# Varying a minibinder against a putative secreted protein from Ixodes ricinus

The target is a putative secreted protein from Ixodes ricinus.

Target sequence: MIAALFLVIQLLGQSESQTILCDGDFPNATEVMVKLPRTYRLQSAFNVSNLDCVYQVFYNITHRNKTYKKYNLVYMYTVKKYKDFQDQPFYVRGVENYTIILAYKPDEYFQPEKKELILYSDKETCMVTKDPNSHFTSNVCSLLVTEASFYDPRKECTQAFIRHCGHAAYNFTSISRCVNRTDYN

Starting binder sequence: MERIDFEELLDFFDPDELAYAMAYYGGDFDEFLDYFLSQDLSDEEAEKLHRFIKAYQDLRREQEEQ

Predicted complex (target, then binder):
């Protein structure tokens, strides 16, 4: 009797437009990083300027006798006459389901940490990520895609971005300046 | 930290000293970068930001190579 009432309430809620958990929501973050090691920011829920492209690279190996695997964030910026790449290396300290625990240093135990949530991934072309604790910018939530899908993203990916992040505040239009870069590792 | 804008911070600190502090004591460099790259900067402010960015990058690369 109570279970039947609960089911009826859920059906009525669905007829009024509701968001439900979809395939690919809240995936295993380790699997996503391994399957999508190099991704480019296509959409962000926060405003951006002076950035030509942004990408992330996961290195699924420890090297230089470091403890944590590198997850490098790379910006290609243009501010007035200054055009250059900036690396912000992060290091994967741990994974808790769909949450990545990022460290700023590769082997230090006592240090600040940052969380990155993987809210969605198709594990082939894209992921939607969020920083749940950003201090300066609200709704740090992004769609990241492979090089091959940047100019023709899957509908599931852009729909997942809307579902988790809302409407894009900024859309990147080109990765040509990022794809030719020789990465520092 | 979130009430101090980057331009005001540079008035009090040298960009190289700030880069050292962030590289060795931690901080939200990526958030600072996202925030300040979104600002309408003067030529002088852009130079200071660029100097800070490159100093930070050099220090972080040095850390990785040790």
């Amino acid at each position: 009797m109570i279970a039947a009432l609960f089911l009826v309430i859920q059906l009525l809620g669905q007829s009024e437009s509701q968001t439900i958990l979809c395939d690919g929501d809240f995936p295993n973050a380790t699997e996503v990083m391994v399957k999508l090691p190099r991704t480019y920011r296509l959409q962000s829920a926060f405003n951006v300027s002076n950035l030509d492209c942004v990408y992330q690279v996961f290195y699924n190996i420890t090297h230089r006798n470091k403890t944590y695997k590198k997850y490098n964030l790379v910006y290609m910026y243009t501010v007035k006459k200054y055009k250059d790449f900036q690396d912000q290396p992060f290091y994967v300290r741990g994974v808790e389901n769909y949450t990545i625990i990022l460290a700023y240093k590769p082997d230090e135990y006592f240090q600040p940490e940052k969380k990155e949530l993987i809210l969605y991934s198709d594990k082939e072309t894209c992921m939607v990520t969020k920083d749940p604790n950003s201090h300066f910018t609200s709704n740090v939530c992004s769609l990241l895609v492979t090089e091959a899908s940047f100019y023709d993203p899957r509908k599931e990916c852009t729909q997942a971005f809307i579902r988790h992040c809302g409407h894009a505040a900024y859309n990147f239009t080109s990765i040509s300046r990022c794809v030719n870069r020789t990465d520092y590792n | 930290m979130e009430r101090i804008d980057f331009e005001e911070l540079l008035d009090f600190f040298d960009p190289d000293e700030l880069a050292y502090a962030m590289a060795y004591y931690g901080g939200d460099f990526d958030e600072f970068l996202d925030y300040f790259l979104s600002q309408d900067l003067s030529d002088e402010e852009a130079e200071k930001l660029h100097r800070f960015i490159k100093a930070y990058q050099d220090l972080r690369r040095e850390q990785e190579e040790q």

Every structure and binding outcome here is predicted from a modelled interface, not measured.

## Helix 4 and the target's strands

The first variant makes H50->W in helix 4 of the binder, where the histidine hydrogen bonds to target Y77 and rests against target Y82. It underperforms the starting sequence in silico, so that sequence remains the working design. Tryptophan lies against both tyrosines but makes no hydrogen bond to Y77, and binder Q57 loses its bond to the backbone of target D87. The larger ring apparently does not repay the lost polar contacts.

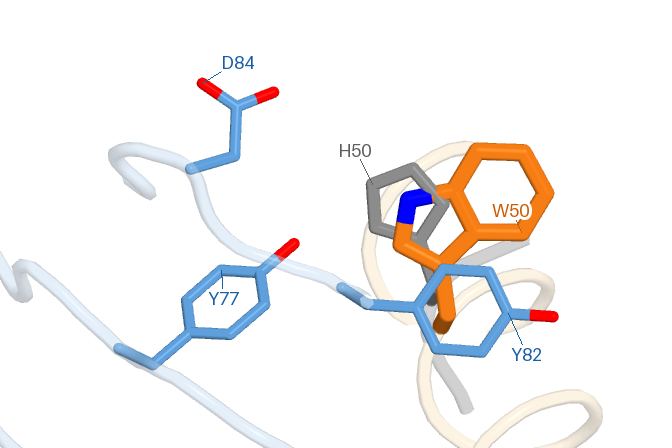
H50->W beside target Y77, Y82 and D84, with the old side chain in gray, the new one in orange and target residues in blue. In every panel, a dashed line is a polar contact in that particular model; the discussion ignores those that don't recur across predictions.

Farther along the helix, R60->H replaces an arginine that touches target P89 and hydrogen bonds to the backbones of target P89 and Y104. Computed binding goes down, and R60 stays. Histidine still touches the proline but makes neither bond, probably because it is too short to reach the same backbone groups.

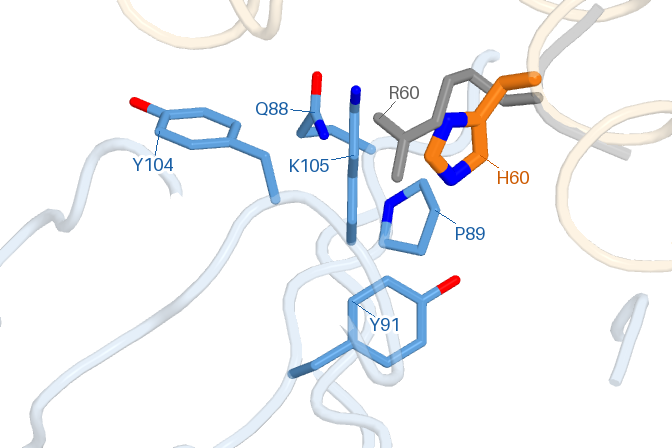
R60->H with target Q88, P89, Y91, Y104 and K105.

H50->L returns to the binder histidine that bonds to target Y77 and leans on target Y82. The calculation disfavors this variant, and it is dropped. Leucine contacts target Y77, V79 and Y82, while binder K54 loses its salt bridge to target D84. An aromatic and an aliphatic replacement have now both given up the bond to Y77, which suggests that it matters more than added nonpolar contact.

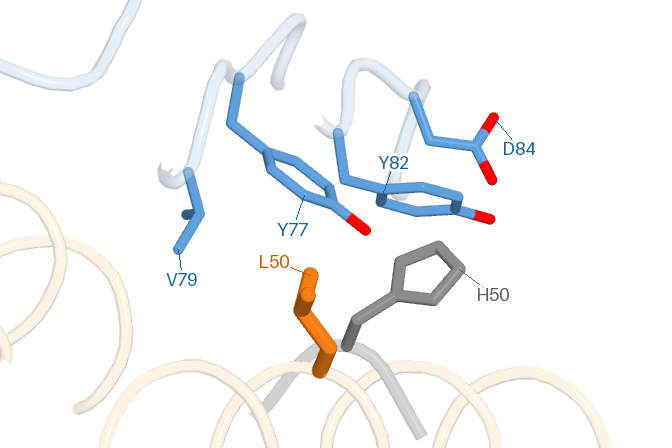
H50->L among target Y77, V79, Y82 and D84.

## Helix 3 and the loop that follows it

S42->E changes a binder loop serine that only grazes target K80. Computed binding is about the same, and the working design keeps serine. Glutamate could in principle pair with the lysine, but it too makes only glancing contact. Nearby opposite charges do not guarantee a salt bridge.

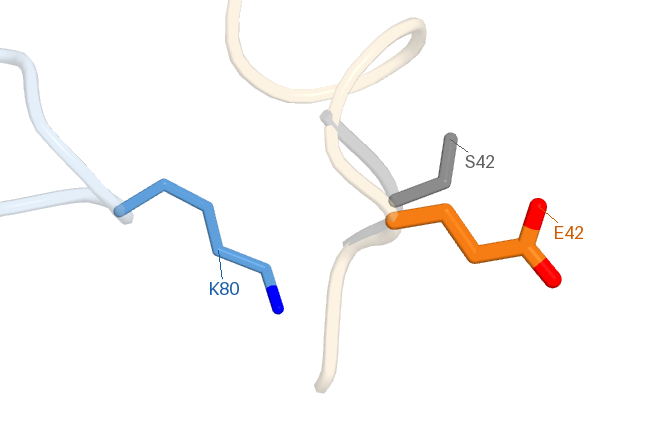
S42->E near target K80.

In helix 3, L37->Q alters a leucine that nestles against target N50, L51 and Y77 while its backbone hydrogen bonds to target S49 and N50. The mutation is predicted to be harmful and is not kept. Glutamine bonds to the backbone of target N47 and touches V48 and N50, leaving L51, Y77 and the earlier backbone bonds behind. Leucine's nonpolar side chain probably seats this end of the helix in a way that a polar amide cannot.

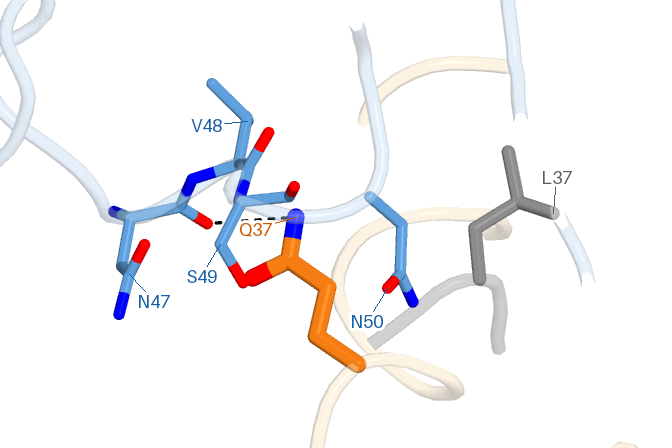
L37->Q with target N47, V48, S49 and N50, the old binder superimposed on the new pose.

E31->S changes a binder glutamate that lies against the target loop at S134, H135 and F136, hydrogen bonds to H135, and sits close to the negatively charged target D131. This variant outperforms the working design in silico and takes its place. Serine bonds to target S134 and to the backbones of F136 and T137, and its own backbone bonds to T137. Binder D28 gains a salt bridge to target K114, although it now lies near D131 itself. A small neutral hydroxyl likely fits this loop more closely while removing the repulsion at position 31.

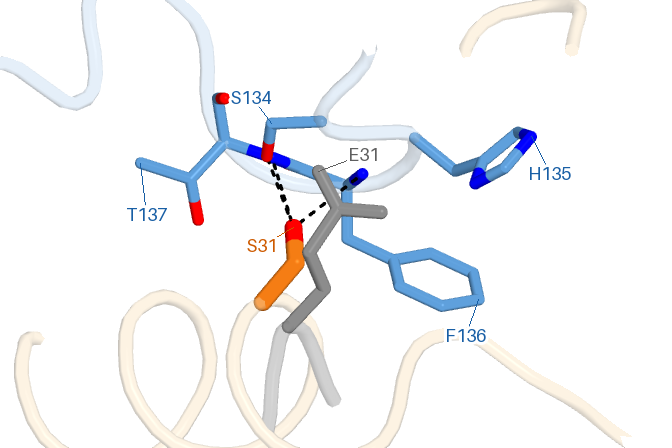
E31->S beside target S134, H135, F136 and T137.

## Along the length of helix 4

With S31 in place, Q57->R replaces a binder glutamine that rests on target Q86 and hydrogen bonds to the backbone of target D87. Computed binding falls sharply, so Q57 is retained. Arginine turns to target D84 and F85, making a salt bridge and a backbone hydrogen bond, and binder K54 loses those very interactions. The new side chain seems to take over a neighbor's partners while abandoning its own.

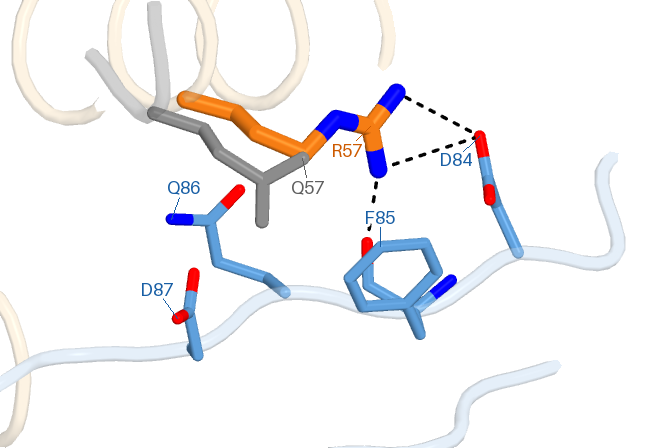
Q57->R with target D84, F85, Q86 and D87.

Near the binder's C terminus, E64->W removes a glutamate that forms a salt bridge with target K70, hydrogen bonds to target Y91, and bonds through its backbone to target K66. The mutation is predicted to be harmless, but offers no clear gain and is not adopted. Tryptophan spreads over target K70, P89, F90, Y91, Y184 and N185. Its broad surface may roughly compensate for the polar bonds it gives up.

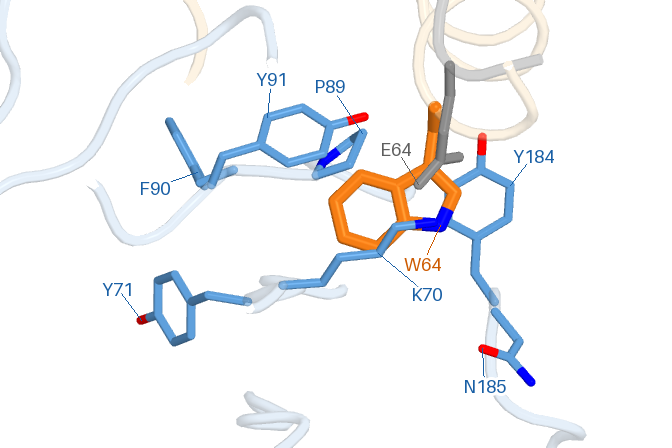
E64->W among target K70, P89, F90, Y91, Y184 and N185.

Toward the other end of the helix, A46->Y changes an alanine tucked against target V79, K80 and Y82. The variant is strongly disfavored by the calculation and is set aside. The binder can no longer be placed reliably, so there are no new contacts to interpret. A plausible inference is that a space suited to a methyl group cannot hold a tyrosine ring.

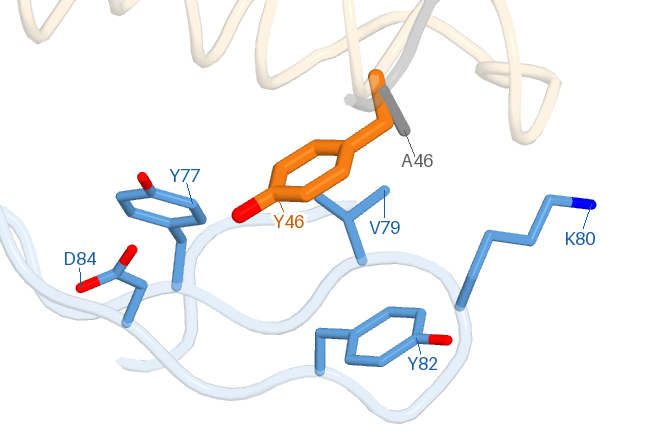
A46->Y with target Y77, V79, K80, Y82 and D84.

## The face shared by helices 3 and 4

D34->T replaces a helix 3 aspartate that forms a salt bridge with target R41, touches target F46 and Y75, and hydrogen bonds to Y75. Computed binding goes up, and T34 joins S31 in the working design. Threonine retains only the contact with F46, while binder D30 now lies against target Y75 and binder L37 reaches target V79. These contacts do not readily explain the gain. One possibility is that burying a charge beside aromatic rings costs more than the salt bridge returns.

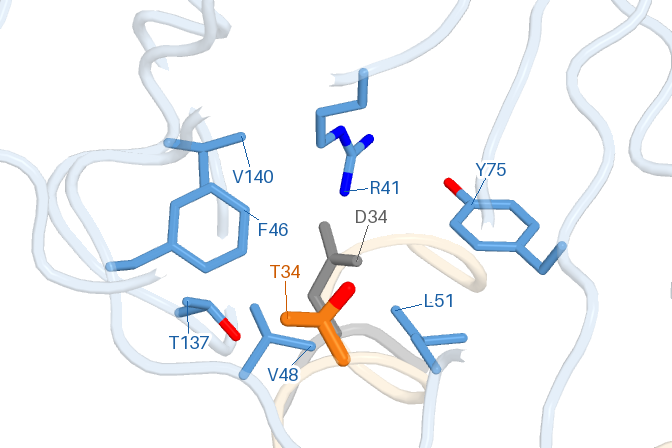
D34->T with target residues including R41, F46, Y75 and T137.

The next variant combines S38->L and Q57->K. Binder S38 only brushes target N47, V48 and S49, whereas binder Q57 still contacts target Q86 and the backbone of D87. The pair underperforms in silico by a wide margin, and neither mutation is carried forward. The modelled placement is too uncertain to give contacts for either new side chain. Losing Q57 is a reasonable suspect given the arginine result, but the two effects cannot be separated.

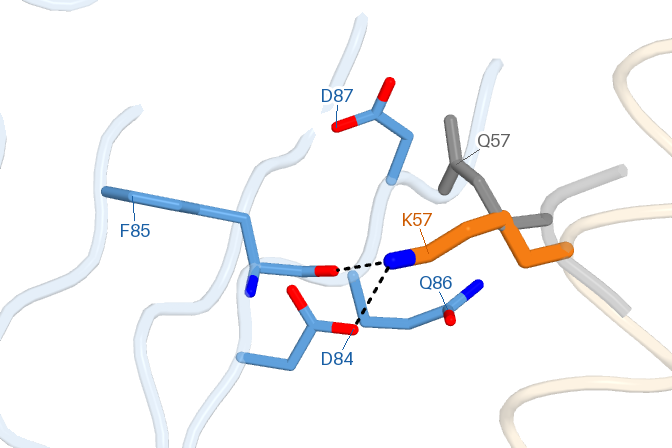
Q57->K with target D84, F85, Q86 and D87.

Q57->R is now made alone in the design carrying S31 and T34, again removing the glutamine's contacts with target Q86 and D87. It is predicted to be very harmful, and the working design is unchanged. Arginine once more engages target D84 and F85, and binder K54 loses its salt bridge. The two positive side chains appear to compete for the same aspartate.

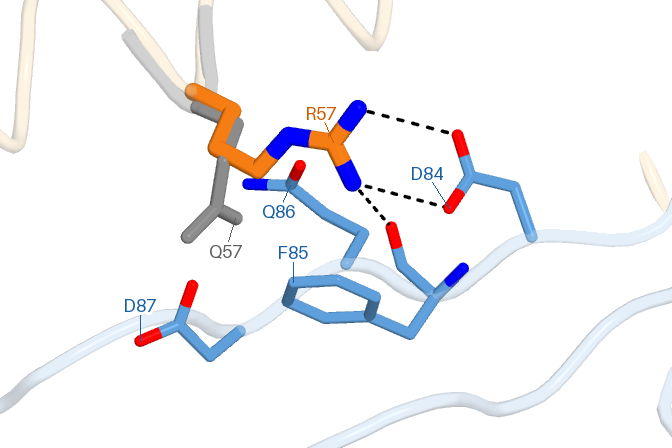
Q57->R beside target D84, F85, Q86 and D87.

## Helix 1, helix 4 and the loop before helix 4

F6->A and I53->A are made together. Binder F6, in helix 1, has no consistent contact with the target, while binder I53, in helix 4, lies against target Y77 and Q86. The calculation favors the variant, and both alanines enter the working design. Binder A6 and L9 now touch target F136. A53 leaves Y77 but stays against Q86 and adds a backbone hydrogen bond to it. Smaller side chains may let the helices settle differently on the target, though neither mutation can be credited alone.

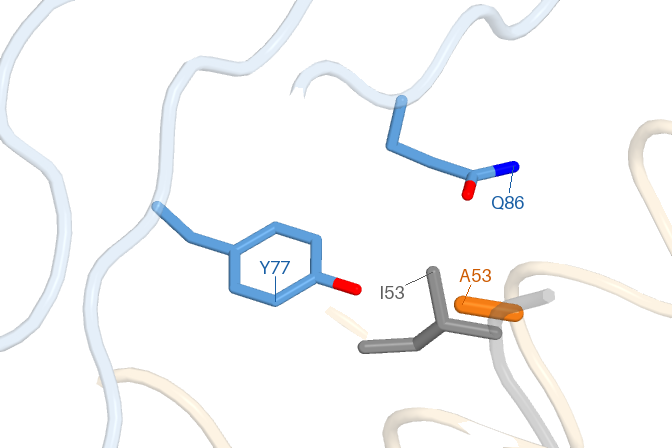
I53->A with target Y77 and Q86.

S42->D revisits the binder loop serine at the fringe of target K80. The mutation is predicted to be neutral, and serine stays. Aspartate scarcely meets the lysine, and the neighboring binder D43 loses its salt bridge to it. As with glutamate, position 42 seems too peripheral for a negative charge to help.

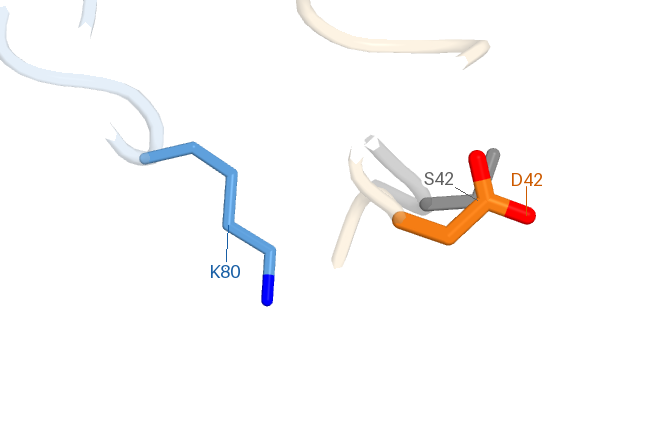
S42->D near target K80.

Q57->R is then made in the design with both new alanines, where the glutamine still rests on target Q86 and bonds to the backbone of target D87. Computed binding goes down, though less steeply than before, and Q57 is kept. Arginine again moves to target D84 and F85, and binder A53 no longer rests against Q86. Binder K54 keeps its salt bridge this time, so competition cannot be the whole explanation. The loss of glutamine's own contacts, common to every arginine variant, is the more consistent inference.

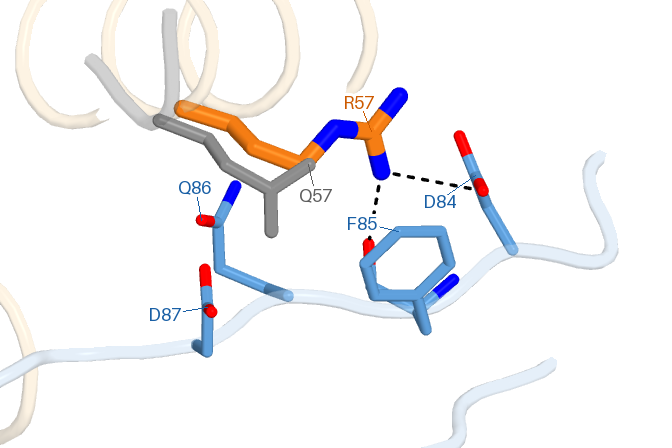
Q57->R alongside target D84, F85, Q86 and D87.

## The interface as a whole

The best design carries F6->A, E31->S, D34->T and I53->A. It far outperforms the starting binder in silico, and its interface is predicted with confidence.

Final binder sequence: MERIDAEELLDFFDPDELAYAMAYYGGDFDSFLTYFLSQDLSDEEAEKLHRFAKAYQDLRREQEEQ

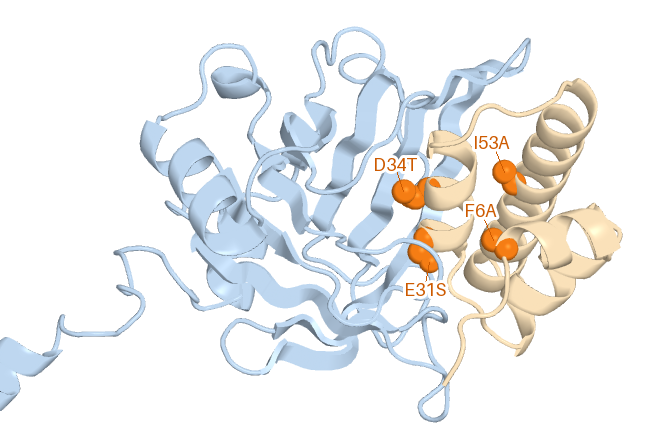
The final complex, with the target in pale blue, the binder in pale orange and side chains that differ from the start as orange spheres.

The predictions favor an interface carried mainly by binder helices 3 and 4. On helix 3, they prefer a small hydrogen-bonding serine at 31 against the target loop around F136, a neutral threonine at 34 beside target F46, and a nonpolar leucine at 37 against target L51 and Y77. On helix 4, they favor a small residue at 46 and well-placed polar groups: H50 for target Y77, Q57 for the backbone of target D87, and R60 for the backbones of target P89 and Y104. Alanines at binder positions 6 and 53 are favored as a pair.

Acidic residues at binder position 42 and tryptophan at 64 are tolerated without predicted benefit. The calculations argue against a bulky ring at 46, a polar amide at 37, arginine at 57, and replacements at 50 or 60 that keep touching the target but give up their hydrogen bonds.